Scientist: The target is a DUF4249 domain-containing protein: MKNIITAILITLALSGCEKVLDLKYKDNKSSLIIEGNITNESGPYFVKLSRSVKLTSTGDYPAVDGALVIISDDAGNTDTLMAKGNGIYQTNTINGIENRTYTLVVRVDNEVYTAHSTMPAFVPFDSIKVETIKVVGDTQYNLIPVYTDPVYKGNNYRFVLTVNDKLINQHFVQQDDVRNGVVNTSRLEINDDDLELKKGDTISMEMQCVDDSVALYYKTLALIGDSGPGGGTTPNNPRNNISNGALGLFSAHTSVYKGVKILF

The starting design is a 77-residue minibinder: DIDESNVLKVIIIADDGKNKKELAFVADPDDPDTIYAFIYILDPDGRSIKMKNQTPEGMTLEEAIAFYEAFDPEEYR

Modelled complex:
Amino acid sequence: MKNIITAILITLALSGCEKVLDLKYKDNKSSLIIEGNITNESGPYFVKLSRSVKLTSTGDYPAVDGALVIISDDAGNTDTLMAKGNGIYQTNTINGIENRTYTLVVRVDNEVYTAHSTMPAFVPFDSIKVETIKVVGDTQYNLIPVYTDPVYKGNNYRFVLTVNDKLINQHFVQQDDVRNGVVNTSRLEINDDDLELKKGDTISMEMQCVDDSVALYYKTLALIGDSGPGGGTTPNNPRNNISNGALGLFSAHTSVYKGVKILF
Amino acid sequence: DIDESNVLKVIIIADDGKNKKELAFVADPDDPDTIYAFIYILDPDGRSIKMKNQTPEGMTLEEAIAFYEAFDPEEYR
Repeated sequence: MKNIITAILITLALSGCEKVLDLKYKDNKSSLIIEGNITNESGPYFVKLSRSVKLTSTGDYPAVDGALVIISDDAGNTDTLMAKGNGIYQTNTINGIENRTYTLVVRVDNEVYTAHSTMPAFVPFDSIKVETIKVVGDTQYNLIPVYTDPVYKGNNYRFVLTVNDKLINQHFVQQDDVRNGVVNTSRLEINDDDLELKKGDTISMEMQCVDDSVALYYKTLALIGDSGPGGGTTPNNPRNNISNGALGLFSAHTSVYKGVKILF
Repeated sequence: DIDESNVLKVIIIADDGKNKKELAFVADPDDPDTIYAFIYILDPDGRSIKMKNQTPEGMTLEEAIAFYEAFDPEEYR
């Protein structure tokens, strides 16, 4: 048993030697990445910690273990998250409830990071409208999330799109300045290079109600992704809601799913 | 008024940036196996104006598909 564990550790060390050498490059811009979400769905919820370093051979940032991670709400609840390994921290008892403000505190490497996010009031997600542009010899499909924007509220909506069980790597944000109970008519702006919808496709769409800072973060990611040559060059440091120069985001949001199949 | 949760498919007939003219296939909320085809104009707020049921007797899914396949948006612009 010890020889197998030792062989595994040696193998991991050998796999990481070239990465470690690249990590020893003196770049004082190494930053903690914090990715945390609380939803109105049943827990548990997760916070992922990693570190932004220059990498030469992988797409993954190194995990950060050994942190103290605490989430509290403005109703007197506090949750010290359980470490699950690979930089994953899990809630035990805290619940995501609309109209509550959540505070994240992360302590690691003698640094303290804080974030706040308020879960907005729930807005029903009614359906997905499949919009068809029919021309001779060609059919195009667009997706319109159907919801009614509440009267007298400034709401932000984020959408996560999955097609045939494949997550679409785009950021969809809708904001509506009209406050008279208007049903949404705006389609998701899907990049043709990433996805062409067709008959038979199965669509799963998550609608999130997000606070202003979360909406700004994802809207910025969407704009940066669209602005570069090649259209997918990684952005770097959008304004977020985390203190002390950390990357990433802490999002308290409602979550609701709808599905549709493009039948014809 | 159409309950959007019962809309199966919409075809754009015309879109001038202010109003949209559309054909919608809508399931009967009380009998989801019965489908109607409506043509209407949407204003910028998503409210329907000038709505007409093209298939008041209703259709099966097979009949709705046949209607869709025969439908030419250019004839209704």

Where do they meet?

Colleague: The binder's first strand pairs with the target's strand at Val130 and Thr132, beside target Lys129 and Glu131. The binder's helix lies against target Lys134 and Phe264. Every structure and outcome here is computed, not measured.

Scientist: What verdict would you give the binder mutations Glu4Ile, Ile11Met and Ile12Lys together?

Colleague: Unfavourable; predicted binding goes down. Originally, loop residue Glu4 touches target Val146, while first-strand Ile11 meets target Thr132 and Ile12 meets target Glu131 and Ile133. The mutant has no reliable pose, and no single mutation can be blamed. The start remains the incumbent, our best so far.

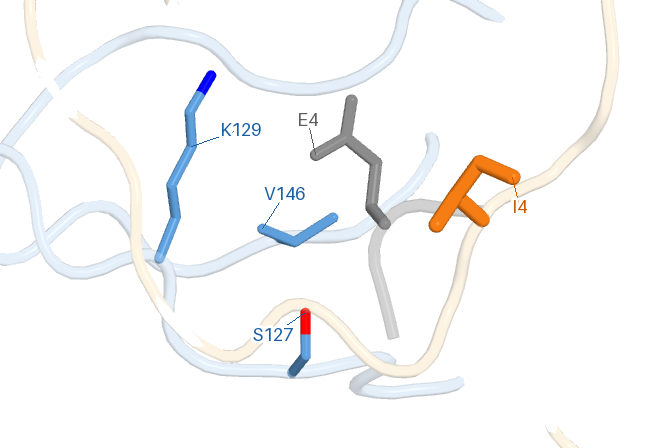
Glu4Ile overlaid on the earlier pose near target Ser127, Lys129 and Val146, with the old side chain gray, the new orange and target residues blue. Here and below, any dashes link polar atoms that lie close in one sampled model; some don't hold up in repeat predictions, and the text doesn't count them.

Scientist: Does Leu61Met, in the helix, favour or disfavour binding?

Colleague: It is predicted to do neither. Both hydrophobic side chains rest against target Phe264, so they seem interchangeable. Leu61 stays.

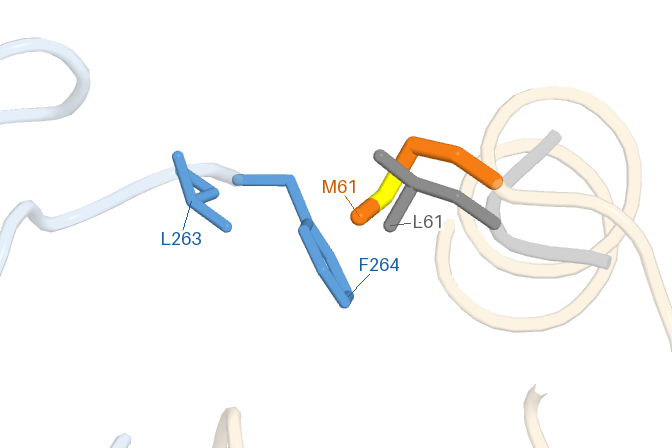
Leu61Met beside target Leu263 and Phe264.

Scientist: What does Lys20Asn, in the second strand, do to affinity?

Colleague: Nothing meaningful; modelled affinity holds steady. Lys20 forms a salt bridge with target Glu131, whereas asparagine finds no lasting partner. That bridge apparently adds little, and the incumbent stands.

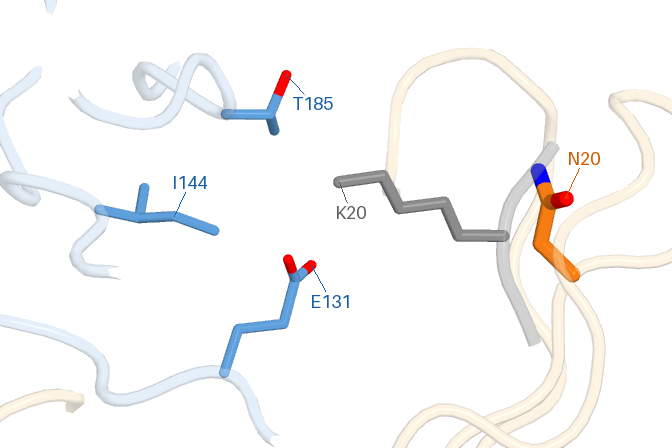
Lys20Asn near target Glu131, Ile144 and Thr185.

Scientist: What is your verdict on Ile12Pro, Ile65Glu and Tyr68Phe together?

Colleague: Very favourable; predicted binding rises sharply, making this the incumbent. Pro12 still touches target Glu131 and Ile133, though it lacks the amide hydrogen for backbone pairing with Thr132. In the helix, Glu65 keeps isoleucine's contact with target Phe264 and adds a salt bridge to target Lys199. Phe68 retains tyrosine's contacts with target Lys134 and Phe264 and also reaches Thr132, perhaps settling better without the hydroxyl. The credit cannot be divided among them.

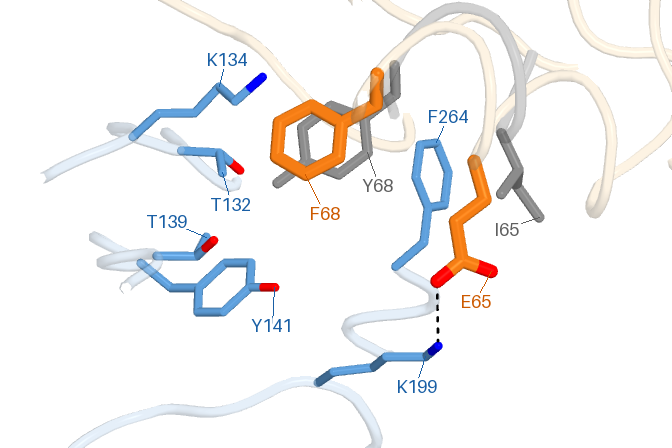
Tyr68Phe and Ile65Glu among target Thr132, Lys134, Thr139, Tyr141, Lys199 and Phe264.

Scientist: Does Lys9Ile, in the first strand, help or hinder binding?

Colleague: It hinders predicted binding, so it is dropped. Lys9 hydrogen-bonds to target Thr132 and the backbone of Phe264. Isoleucine touches both, plus target Val130 and Tyr141, but its side chain cannot hydrogen-bond. The extra packing probably fails to repay that loss.

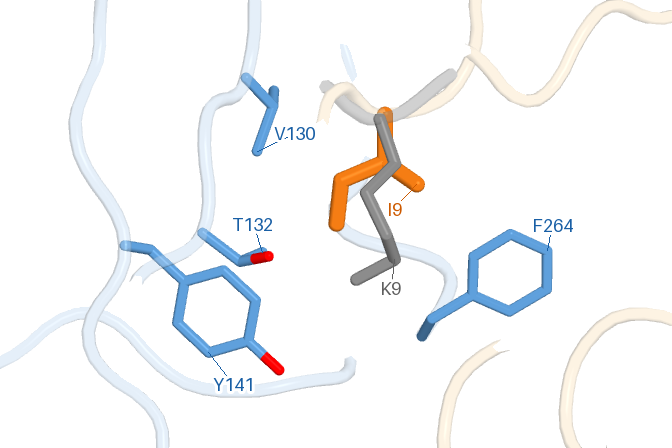
Lys9Ile among target Val130, Thr132, Tyr141 and Phe264.

Scientist: What does Glu65Phe do to affinity?

Colleague: It lowers expected affinity greatly. Glutamate pairs with target Lys199 and lies against Phe264, while the mutant yields no trustworthy pose. Lost charge or a bulky ring could be responsible. Glu65 stays.

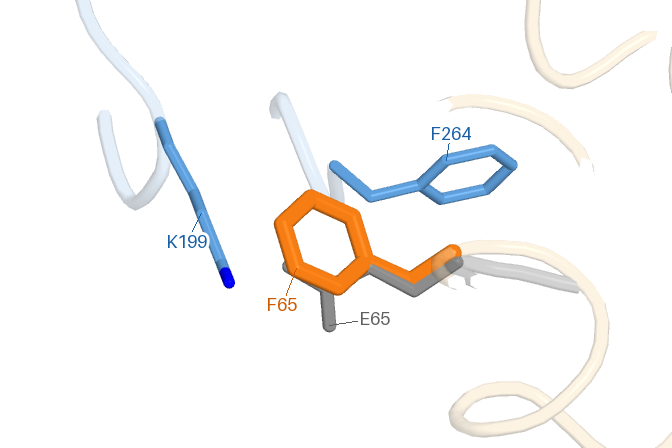
Glu65Phe near target Lys199 and Phe264.

Scientist: And your verdict on Lys9Gln?

Colleague: Favourable; computed binding goes up, and this becomes the incumbent. Glutamine preserves lysine's hydrogen bonds to target Thr132 and the Phe264 backbone, adds another to the Leu263 backbone, and nestles against Val130 and Ile262. A neutral amide that both donates and accepts hydrogen bonds seems to suit this partly hydrophobic spot.

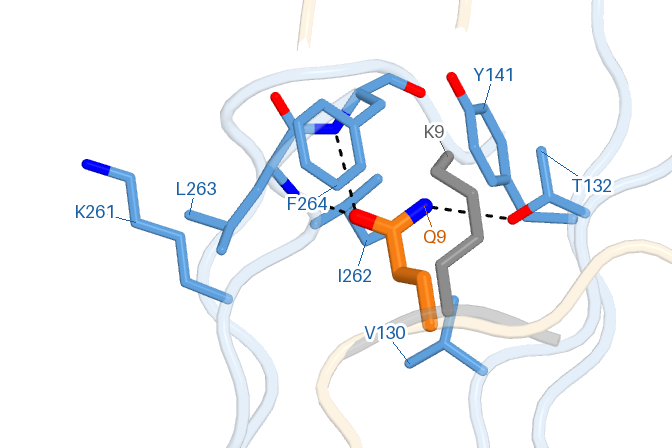
Lys9Gln among target Val130, Thr132, Tyr141, Lys261, Ile262, Leu263 and Phe264.

Scientist: Do Ile11Val, Glu65Lys and Glu69Lys together favour or disfavour binding?

Colleague: Neither, by prediction, so none is kept. Val11, like isoleucine, only grazes target Thr132. Lys65 loses the bridge to target Lys199 but still touches Phe264. In the helix, Lys69 makes a backbone hydrogen bond to target Lys134, which Glu69 merely brushed. Unless these changes offset one another, the bridge is dispensable, suggesting that phenylalanine's trouble at 65 was its shape.

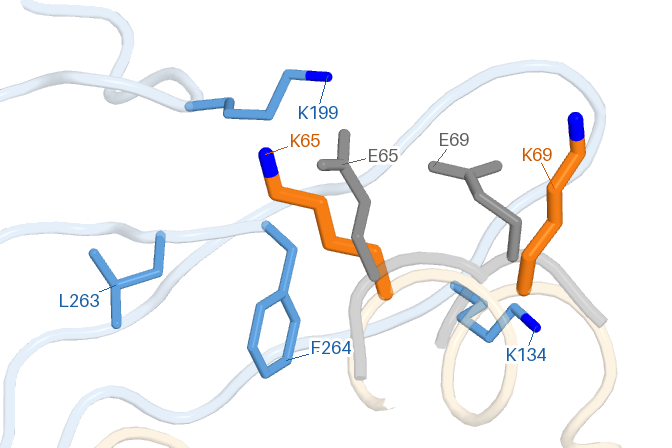
Glu65Lys and Glu69Lys near target Lys134, Lys199, Leu263 and Phe264.

Scientist: How does Ala64Val, in the helix, affect affinity?

Colleague: It raises predicted affinity and becomes the incumbent. Both residues touch target Phe264, but the larger valine may fit the ring more snugly, while binder Leu61 and Glu65 lose contact with it. In a binder loop, Asp45 gains contacts with target Val182 and Val183, and Arg47 hydrogen-bonds to the target's Gly181 backbone, so the benefit may be partly indirect.

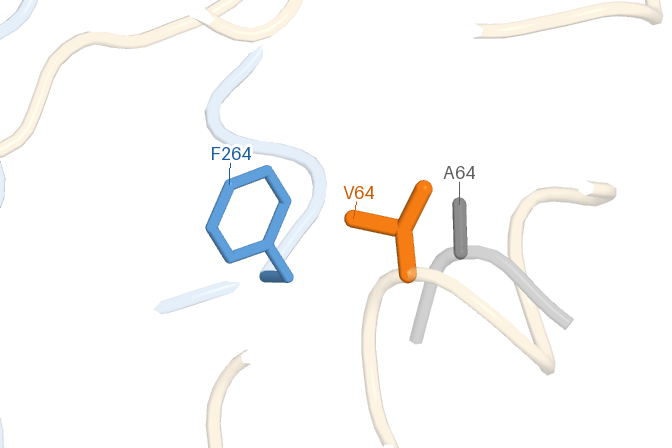
Ala64Val beside target Phe264.

Scientist: What verdict does Gln9Ala get?

Colleague: Very unfavourable; modelled binding falls steeply. Alanine still touches target Phe264 but loses glutamine's hydrogen bonds and its packing against target Val130 and Ile262. Binder Glu22 also loses its salt bridge to target Lys129. Position 9 appears to need both reach and polarity, so Gln9 stays.

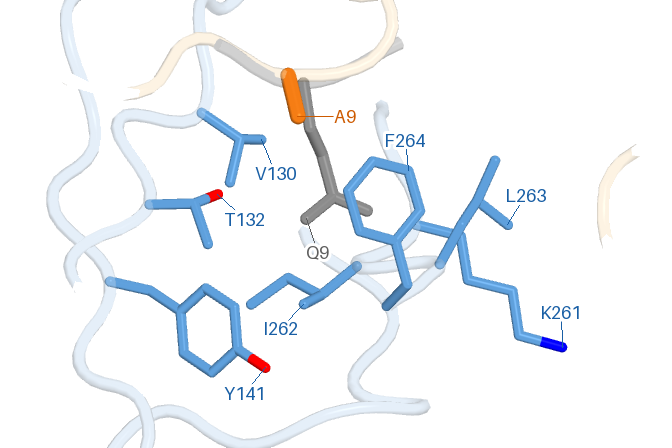
Gln9Ala among target Val130, Thr132, Tyr141, Lys261, Ile262, Leu263 and Phe264.

Scientist: Is Asp45Ala good or bad for binding?

Colleague: Neither; predicted binding is flat. Asp45 leans on target Val182 and pairs its backbone with Val183. Alanine only skims Val183, and binder Arg47 loses its hydrogen bond. These loop contacts therefore look optional and probably do not explain the gain from Val64. The incumbent stands.

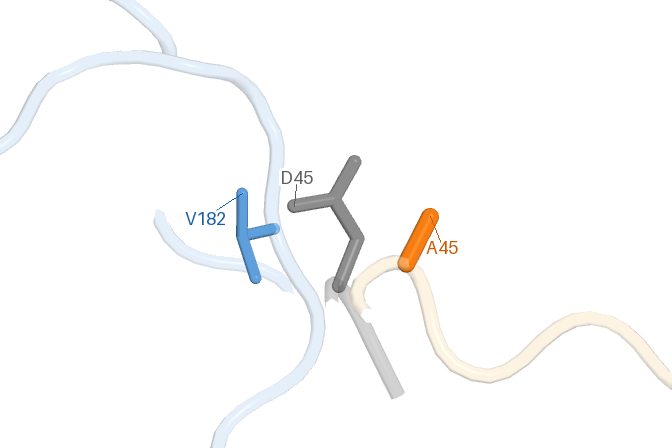
Asp45Ala beside target Val182.

Scientist: What do Ile11Leu, Glu22Arg and Phe25Leu together do to affinity?

Colleague: They lower expected affinity drastically and are discarded. In the incumbent, Ile11 grazes target Thr132, while on the second strand Glu22 pairs with target Lys129 and Phe25 meets target Phe264. The mutant has no dependable pose. Arginine could repel Lys129 and leucine could weaken the aromatic packing, but neither effect is isolated.

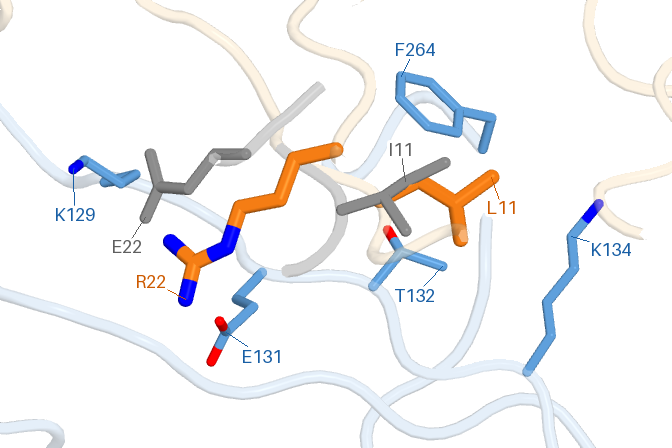
Glu22Arg and Ile11Leu near target Lys129, Glu131, Thr132, Lys134 and Phe264.

Scientist: What is the verdict on Ile11Asp?

Colleague: Strongly unfavourable; predicted binding drops a long way, so Ile11 stays. Isoleucine hardly touches target Thr132, and aspartate only brushes it and Ile133, so direct contacts explain little. However, binder Gln9 loses its hydrogen bond to Thr132 and its contact with target Ile262. A charge with poor strand propensity may unsettle the binder's strand, which valine would preserve.

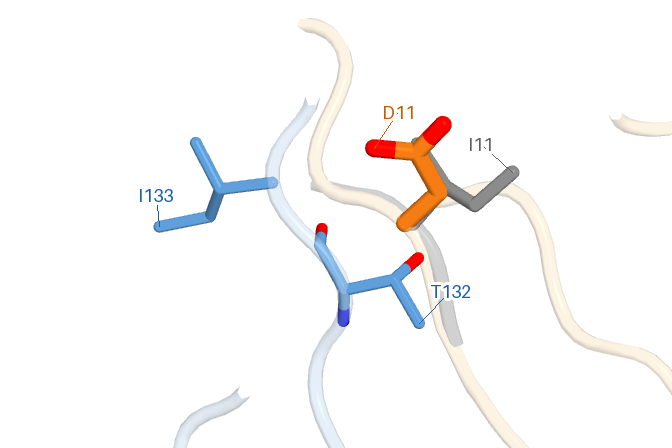
Ile11Asp beside target Thr132 and Ile133.

Scientist: Does Leu8Phe, in the first strand, favour or disfavour binding?

Colleague: It does neither in the predictions. Leucine rests on target Leu263, and phenylalanine reaches Phe264 as well, with no evident benefit. Leu8 stays.

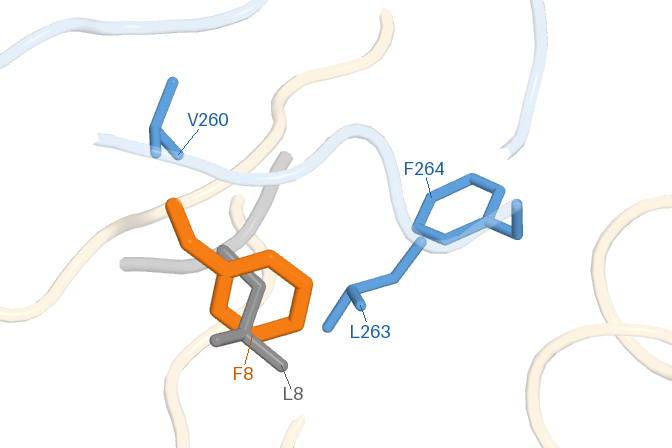
Leu8Phe near target Val260, Leu263 and Phe264.

Scientist: Which design comes out best?

Colleague: The one carrying Lys9Gln, Ile12Pro, Ala64Val, Ile65Glu and Tyr68Phe, predicted to bind far better than the start, with a confidently modelled interface: DIDESNVLQVIPIADDGKNKKELAFVADPDDPDTIYAFIYILDPDGRSIKMKNQTPEGMTLEEVEAFFEAFDPEEYR

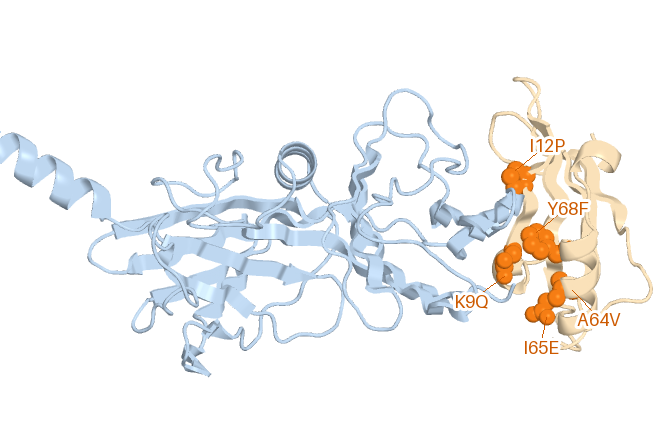
The final complex, with the target pale blue, the binder pale orange and side chains that differ from the start as orange spheres.

Scientist: So what does this target want from a binder?

Colleague: The predictions favour a strand paired with target Val130 and Thr132 through binder Val10, with glutamine at 9 hydrogen-bonding to Thr132 and the target's terminal backbone. They favour hydrophobic packing around target Phe264 from binder Phe25, Val64 and Phe68, with the binder's backbone holding target Lys134. Pro12, Glu65 and Phe68 are supported as a set. Binder positions 8, 20, 45 and 61 tolerate the substitutions tried.

Keep position 11 hydrophobic and branched like isoleucine or valine and, more tentatively, keep Glu22 facing target Lys129. Avoid alanine or isoleucine at 9, aspartate at 11 and phenylalanine at 65.